Engineer: An arginine sits between an alanine and a phenylalanine on a strand of our target, an Apple domain-containing protein from Colletotrichum. Facing it is an 87-residue minibinder.

The target sequence: MVPVTSAALTSPPSSTVVPTKTVCQDNAPTGKPGPGVNHCGVHGLPVGNYFLARFVENSPGRRVTLEGCFQFCASVMNATDGCKSYRFYPERGLNVPRCDLYGSDVAYALNSINNDHPDVWFDLACGSPSDEQWSHLQGMNRLRDLGLLA

The starting binder: QIDKDRYIIEFNLENAKFFSLSQLKAILFIIEIALNSGESLDQVKKYLQFLKKIKDFIKSKDEDFKKRVEKLEKKAKEMIKKYEKEQ

A model of the two together, with the target as the first chain:
Amino acid sequence: MVPVTSAALTSPPSSTVVPTKTVCQDNAPTGKPGPGVNHCGVHGLPVGNYFLARFVENSPGRRVTLEGCFQFCASVMNATDGCKSYRFYPERGLNVPRCDLYGSDVAYALNSINNDHPDVWFDLACGSPSDEQWSHLQGMNRLRDLGLLA
Amino acid sequence: QIDKDRYIIEFNLENAKFFSLSQLKAILFIIEIALNSGESLDQVKKYLQFLKKIKDFIKSKDEDFKKRVEKLEKKAKEMIKKYEKEQ
Repeated sequence: MVPVTSAALTSPPSSTVVPTKTVCQDNAPTGKPGPGVNHCGVHGLPVGNYFLARFVENSPGRRVTLEGCFQFCASVMNATDGCKSYRFYPERGLNVPRCDLYGSDVAYALNSINNDHPDVWFDLACGSPSDEQWSHLQGMNRLRDLGLLA
Repeated sequence: QIDKDRYIIEFNLENAKFFSLSQLKAILFIIEIALNSGESLDQVKKYLQFLKKIKDFIKSKDEDFKKRVEKLEKKAKEMIKKYEKEQ
């Protein structure tokens, strides 16, 4: 069992308790996501009234990326405490990337974990989705194969 | 000549009434970024409609929030006027 530490990248000024346990796609059960854990690279469709904004570009003329989606949420959280999680997905029918920001943790904004959906979710507390610890996830491989990560 | 898809912000007014003040501030921050980045006329009109309605939600004495909404509302109106004049 690997101890969880709050080393390196985890010193946000937020007063919110940061979950110490992580759930990833590798062994994430289907069904309602549990509160009190970080959900990093799980899949499914949104529920409820937590949607804040949708981004289509990182900058003028450049399609939004998963890393860009993280950076948008982090920027909003740093400025306002208002972004807790995000969803990155291909637009239905067009395979064009979209980034949705949410005002609540994945546990509340994601209806049900279903790894057959292309939409990927990260709690902001997971850190950068470009981190090597996430590179092996099957959903990340699928997005990479579609050209959506780069 | 503004890209209609750039920095699209979708929101539901019903959702906004459930948001905390910090979540509403997050939306204002995102709108400010979008306006400064040169959003399309159609999007600026949607942001203006949202800004007008959000003023009605805030009965609090948070003057900084009210001033920020009014600032963004003014900027959006000026941008709409400018875009329509340039057509």

Analyst: That arginine is target R54. Every structure and outcome here is computed, and none has been tested experimentally.

Engineer: If we swap in F19→W and F29→S on the binder, does it hold the target any differently?

Analyst: Yes, it is predicted to lose hold. Binder F29, on the second helix, rests against target V76, A79 and T80, while loop residue F19 grazes target N49 and F51. The variant has no reliable pose. Serine may leave that largely nonpolar patch uncovered, though either swap could be responsible.

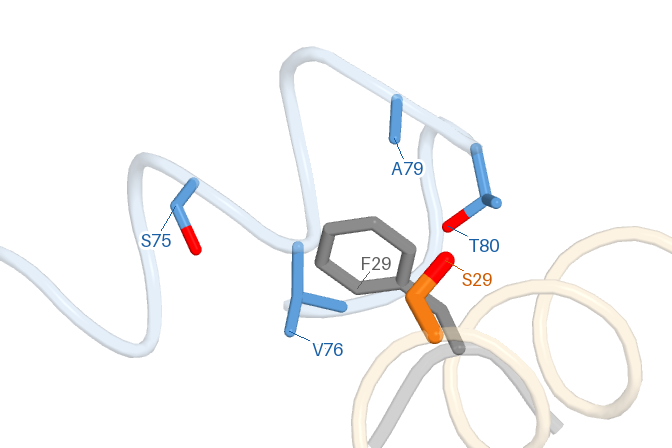
Binder F29→S, old side chain gray and new orange, with target S75, V76, A79 and T80 in blue. In every panel, a dashed line is a polar contact in that particular model; some don't hold up in repeat predictions, and the text doesn't count them.

Engineer: Do N15→D, F19→I and I30→V give better affinity than the running best, still the starting design?

Analyst: No, poorer predicted affinity. The binder shifts: position 15 loses target N49, position 19 drifts toward target L9 and T10, and position 30 keeps target A53 and F55 but loses V76. Valine may be too short to span them.

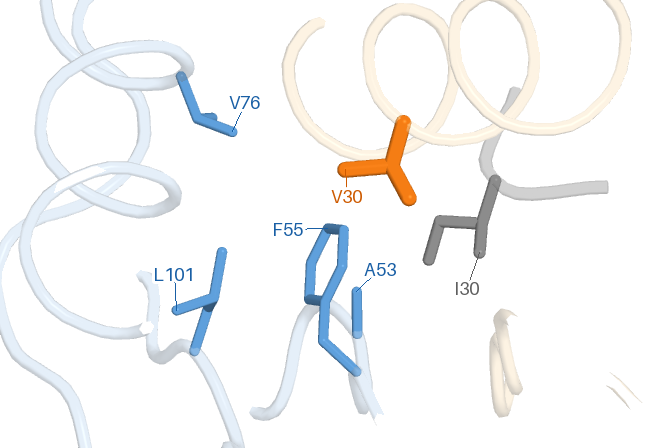
Binder I30→V with target A53, F55, V76 and L101.

Engineer: What happens when the binder carries I8→Q and F29→I?

Analyst: Predicted binding deteriorates. Binder I8, on the first strand, lies against target V56, and F29 covers the target helix. With no dependable pose for the variant, lost nonpolar packing is only an inference.

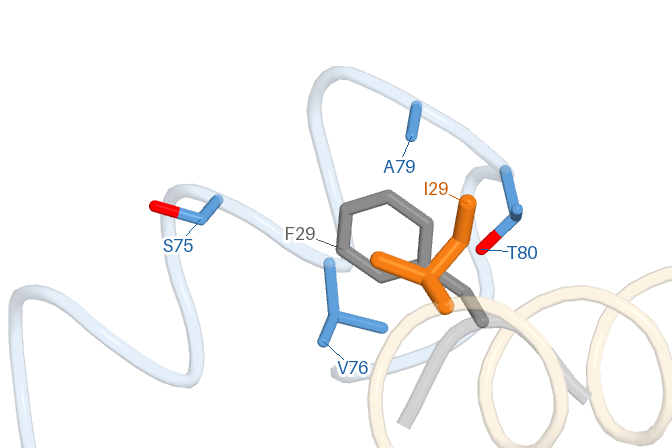
Binder F29→I with target V76, A79 and T80.

Engineer: Would I8→E, E10→Y and A26→H be worth keeping?

Analyst: No, modelled binding declines sharply, and no clear pose emerges. Tyrosine cannot reproduce the salt bridge from binder E10 to target R54, and histidine may crowd the spot where binder A26 meets target G82. Glutamate also puts a charge where isoleucine meets target V56.

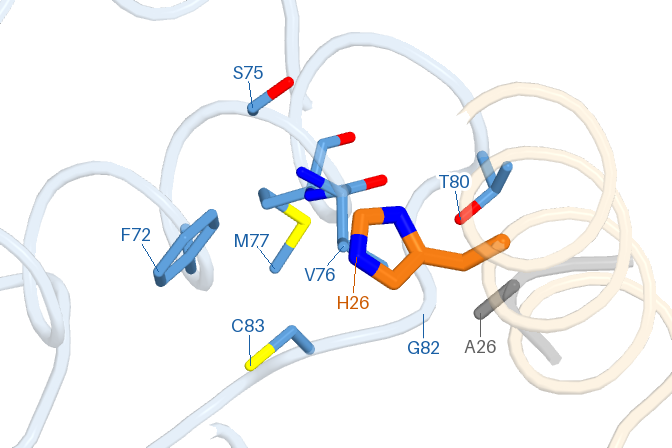
Binder A26→H, laid onto the earlier pose, with target V76, T80 and G82.

Engineer: Do Y7→W, Q23→H and A26→M impair binding?

Analyst: Yes, predicted binding is badly impaired. Beforehand, binder Y7 skims target E57, N58 and S59, Q23 hydrogen-bonds to the backbone of target G103, and A26 adjoins target G82. Each replacement is bulkier, so crowding is plausible, but the variant's placement is uncertain.

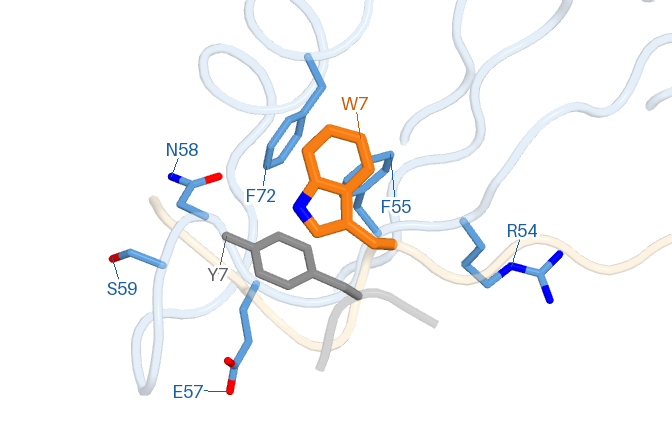
Binder Y7→W, laid onto the earlier pose, with target F55, E57, N58 and F72.

Engineer: With D5→E, I8→L and E10→D, does the binder hold on any differently?

Analyst: Not really; the predicted hold is about the same, so the starting design stays. Position 5 still brushes target V56. Binder L8 trades target V56 for packing and a backbone hydrogen bond with R54, while binder D10 keeps the salt bridge and meets target F51. Preserving charge and nonpolar character seems tolerated here.

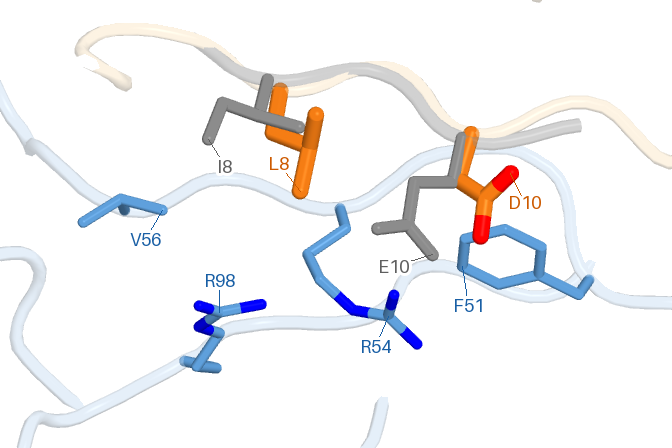
Binder E10→D and I8→L, the old binder laid onto the new pose, with target F51, R54 and V56.

Engineer: Do D5→F, S22→H and I30→L give better affinity?

Analyst: No, much poorer computed affinity. Binder D5 and S22 make only glancing contact, whereas I30 nestles against target A53, F55 and V76. Leucine's different branching may fit badly, but without a trustworthy pose the cause stays open.

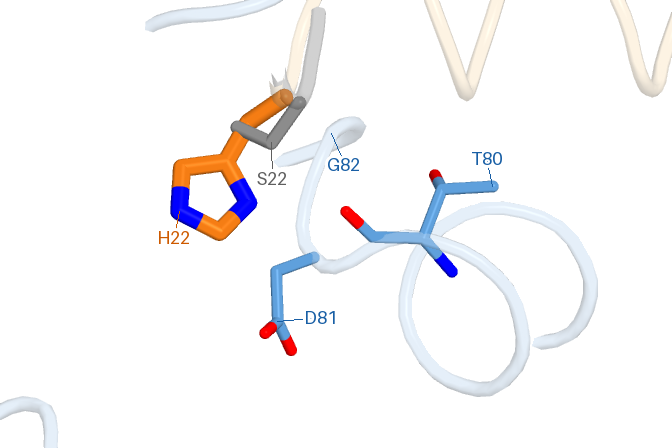
Binder S22→H, laid onto the earlier pose, with target T80, D81 and G82.

Engineer: What happens to binding with I2→M, R6→G and I8→K?

Analyst: Predicted binding improves, making this the running best. Binder K8 keeps target V56 and adds E57, whose negative charge may suit lysine. Binder G6 gives up most of arginine's contact with target E57 and P60, and position 2 has no steady partner either way. Binder N12 also gains target F51. No single swap can take the credit.

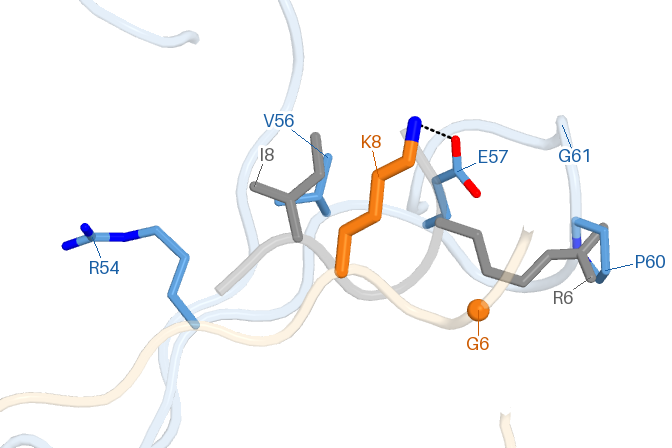
Binder I8→K and R6→G with target V56, E57 and P60.

Engineer: Would F18→Y, A26→S and F57→M be worth adopting?

Analyst: No, binding is predicted to decline. Position 18 loses target N49, and position 26 exchanges packing against target G82 for a hydrogen bond to T80, which apparently does not compensate. Binder position 57 has no lasting contact before or after.

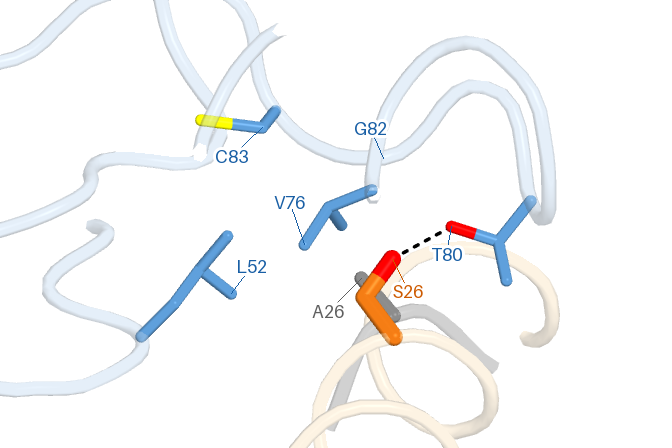
Binder A26→S with target L52, T80 and G82.

Engineer: Do K8→R and F29→L impair binding?

Analyst: Yes, severely, in the prediction. Binder R8 keeps target V56 but loses E57 and approaches target R98, where like charges may repel. Binder L29 retains target V76 but not A79 or T80, suggesting that the phenylalanine ring covers this helix better.

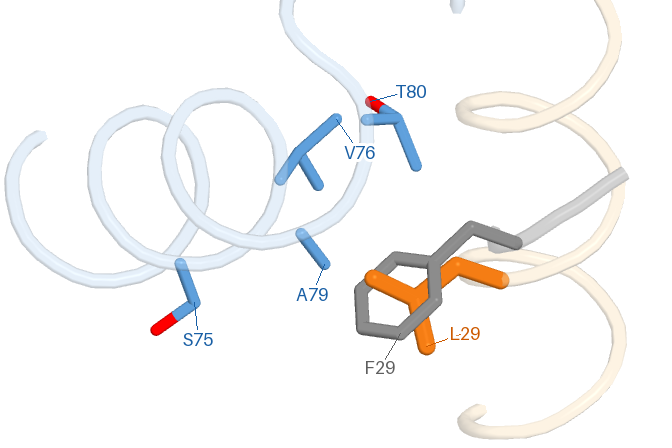
Binder F29→L with target V76, A79 and T80.

Engineer: If we swap in Y7→H, E10→K and K25→Q, does the hold change?

Analyst: Yes, the modelled hold is far weaker, and the pose shifts. In the running best, binder Y7 lies against target F55, N58 and F72; histidine merely grazes V56. Binder K10 keeps a backbone hydrogen bond with target R54, but reversing the charge removes the salt bridge. Position 25 still meets target T80.

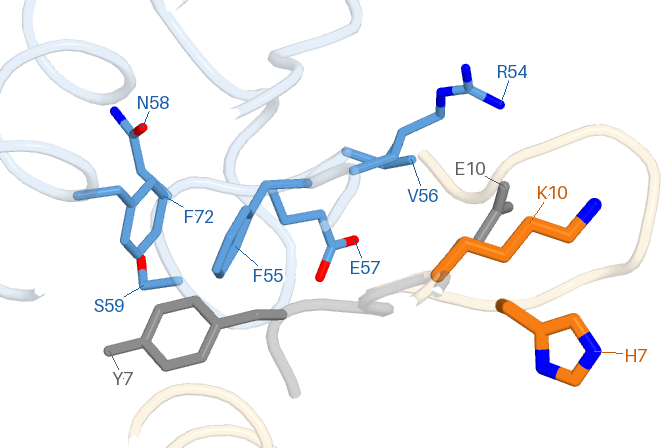
Binder E10→K and Y7→H with target R54, F55, N58 and F72.

Engineer: Do Q1→H, N12→D and F19→Y give better affinity than the running best has?

Analyst: Yes, better predicted affinity, and all are carried forward. Binder F19 leans on target L52; tyrosine instead meets target N49 and hydrogen-bonds to the F51 backbone. Its hydroxyl plausibly suits this loop, though the swap is not isolated. Position 12 keeps target F51, and position 1 still has no steady contact.

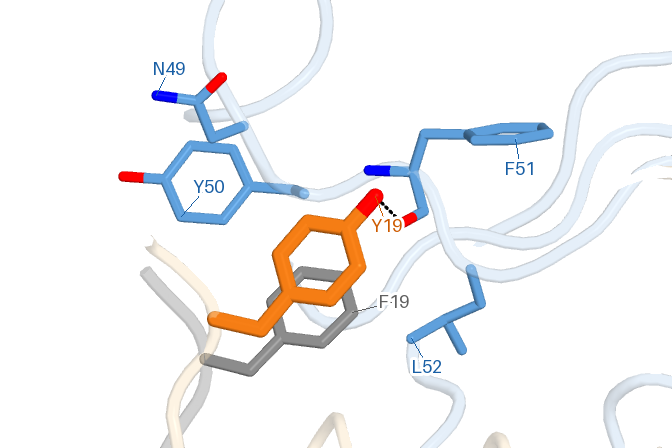
Binder F19→Y with target N49, Y50, F51 and L52.

Engineer: What happens with Y7→S, I9→M and F11→Y?

Analyst: Expected binding deteriorates greatly, with no convincing pose. Binder Y7, I9 and F11 sit against target F72, F55 and A53 respectively. Disturbing that nonpolar row probably matters, but the swaps cannot be separated.

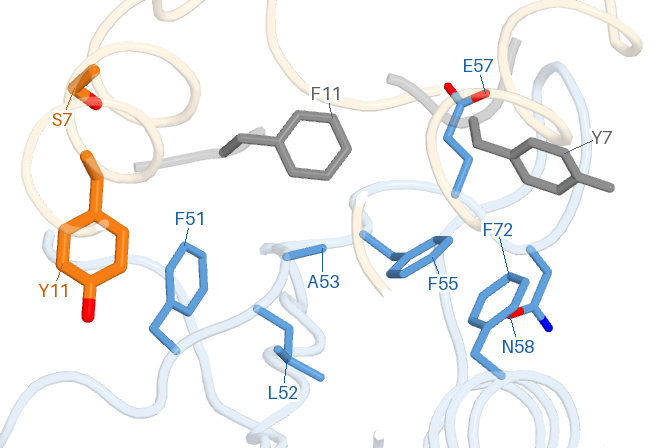
Binder F11→Y and Y7→S, laid onto the earlier pose, with target A53, F55 and F72.

Engineer: Would Y7→V and E10→P be worth keeping?

Analyst: No, predicted binding declines steeply. Binder V7 no longer reaches target F72. Proline has neither a charge nor a backbone amide hydrogen, and the salt bridge and backbone bond to target R54 disappear. As the pose shifts, binder K8 loses target E57 and F11 loses target A53.

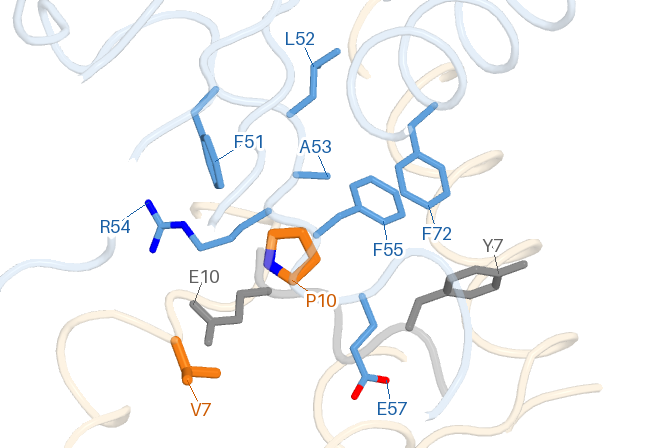
Binder E10→P and Y7→V with target A53, R54 and F72.

Engineer: Do E10→Q and F11→R impair binding?

Analyst: Yes, modelled binding is heavily impaired, and the binder sits differently. Position 10 loses its hold on target R54, and position 11 leaves target A53 to brush G48. A charged arginine probably suits that nonpolar spot poorly.

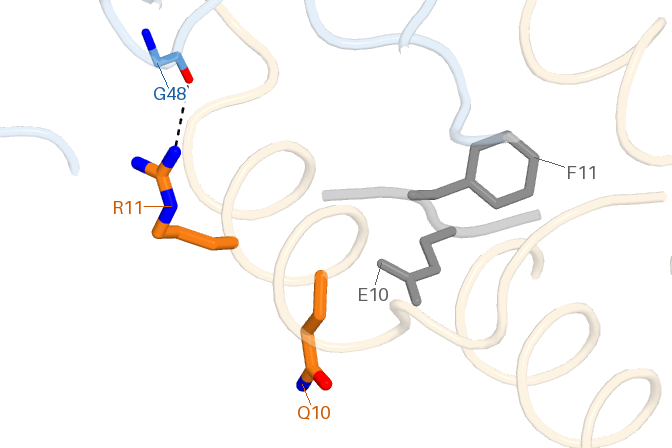
Binder E10→Q and F11→R, the old binder laid onto the new pose, with target G48.

Engineer: With Y7→L, K8→M and F11→H, does the binder hold on any differently?

Analyst: Yes, it is predicted to lose much of its hold. Position 7 leaves target F72, position 11 leaves target A53, and position 8 trades a salt bridge with target E57 for packing against F51. Binder E10 also loses its backbone bond to target R54, suggesting that the strand slips out of place.

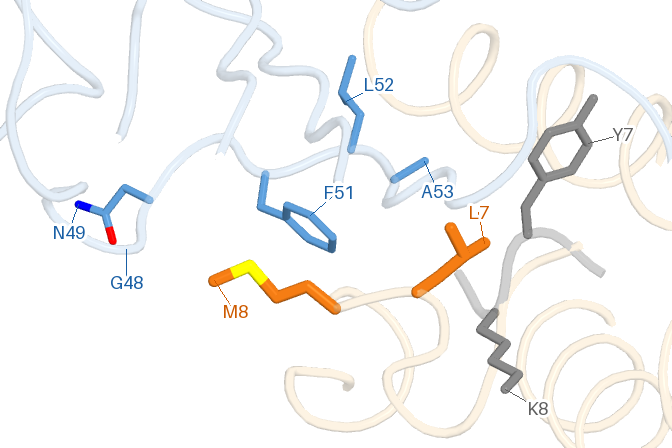
Binder K8→M and Y7→L, the old binder laid onto the new pose, with target F51, L52 and A53.

Engineer: Do E10→Q, F11→Y and A26→V give better affinity?

Analyst: No, poorer predicted affinity. Binder Y11 keeps target A53, and V26 adds target L52 to G82. Binder Q10 retains its packing and backbone bond with target R54 but loses the salt bridge, so the missing charge is a likely, though not isolated, cause.

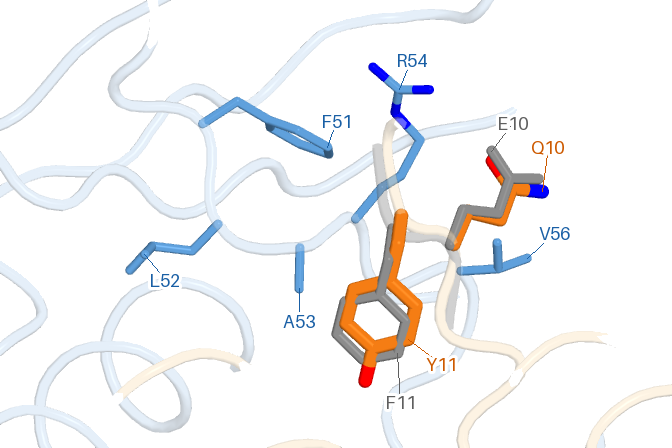
Binder E10→Q and F11→Y with target L52, A53 and R54.

Engineer: What happens when the binder carries K4→L and D5→S?

Analyst: Predicted binding improves greatly, and both swaps are kept. Neither old residue has a steady partner. Now binder L4 tucks against target F55 and F72, aromatic rings that should suit leucine, and S5 makes a backbone hydrogen bond to target R62. Nearby, binder M2, D3 and G6 engage target S75, R62 and N58 respectively. Anchoring this loop apparently outweighs binder K8 losing target E57 and I30 losing target A53.

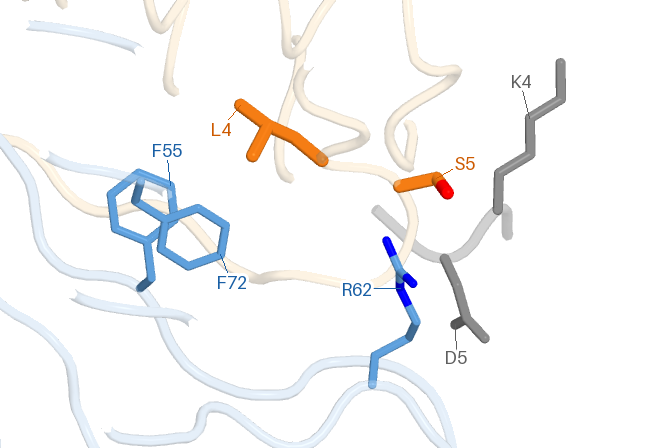
Binder K4→L and D5→S, the old binder laid onto the new pose, with target F55, R62 and F72.

Engineer: Which design is best overall?

Analyst: That one, with a confidently modelled interface and far better predicted binding than the start. It carries Q1→H, I2→M, K4→L, D5→S, R6→G, I8→K, N12→D and F19→Y.

Its sequence: HMDLSGYKIEFDLENAKFYSLSQLKAILFIIEIALNSGESLDQVKKYLQFLKKIKDFIKSKDEDFKKRVEKLEKKAKEMIKKYEKEQ

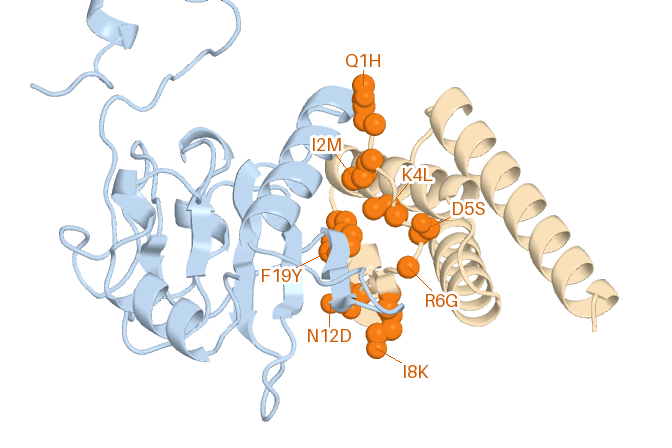
The final complex, target pale blue and binder pale orange, with side chains changed from the start as orange spheres.

Engineer: So what does this target want from a binder?

Analyst: The predictions favor a strand paired backbone to backbone with target R54 and V56, with an acid at binder position 10 for the R54 salt bridge. Alongside it, they favor aromatic or branched nonpolar side chains: binder L4, Y7, I9 and F11 over target F72, F55 and A53. At one end, binder D3, S5 and G6 make polar contacts with the target loop from N58 to R62; at the other, binder Y19 bonds to the target F51 backbone. On the helix, they favor a small A26, with F29 and I30 around target V76.

Because the swaps come in groups, individual preferences remain inferences. Still, the predictions argue against removing the negative charge at binder position 10, shrinking or removing the rings at 7 and 29, putting polar groups at 11, or adding bulk at 26.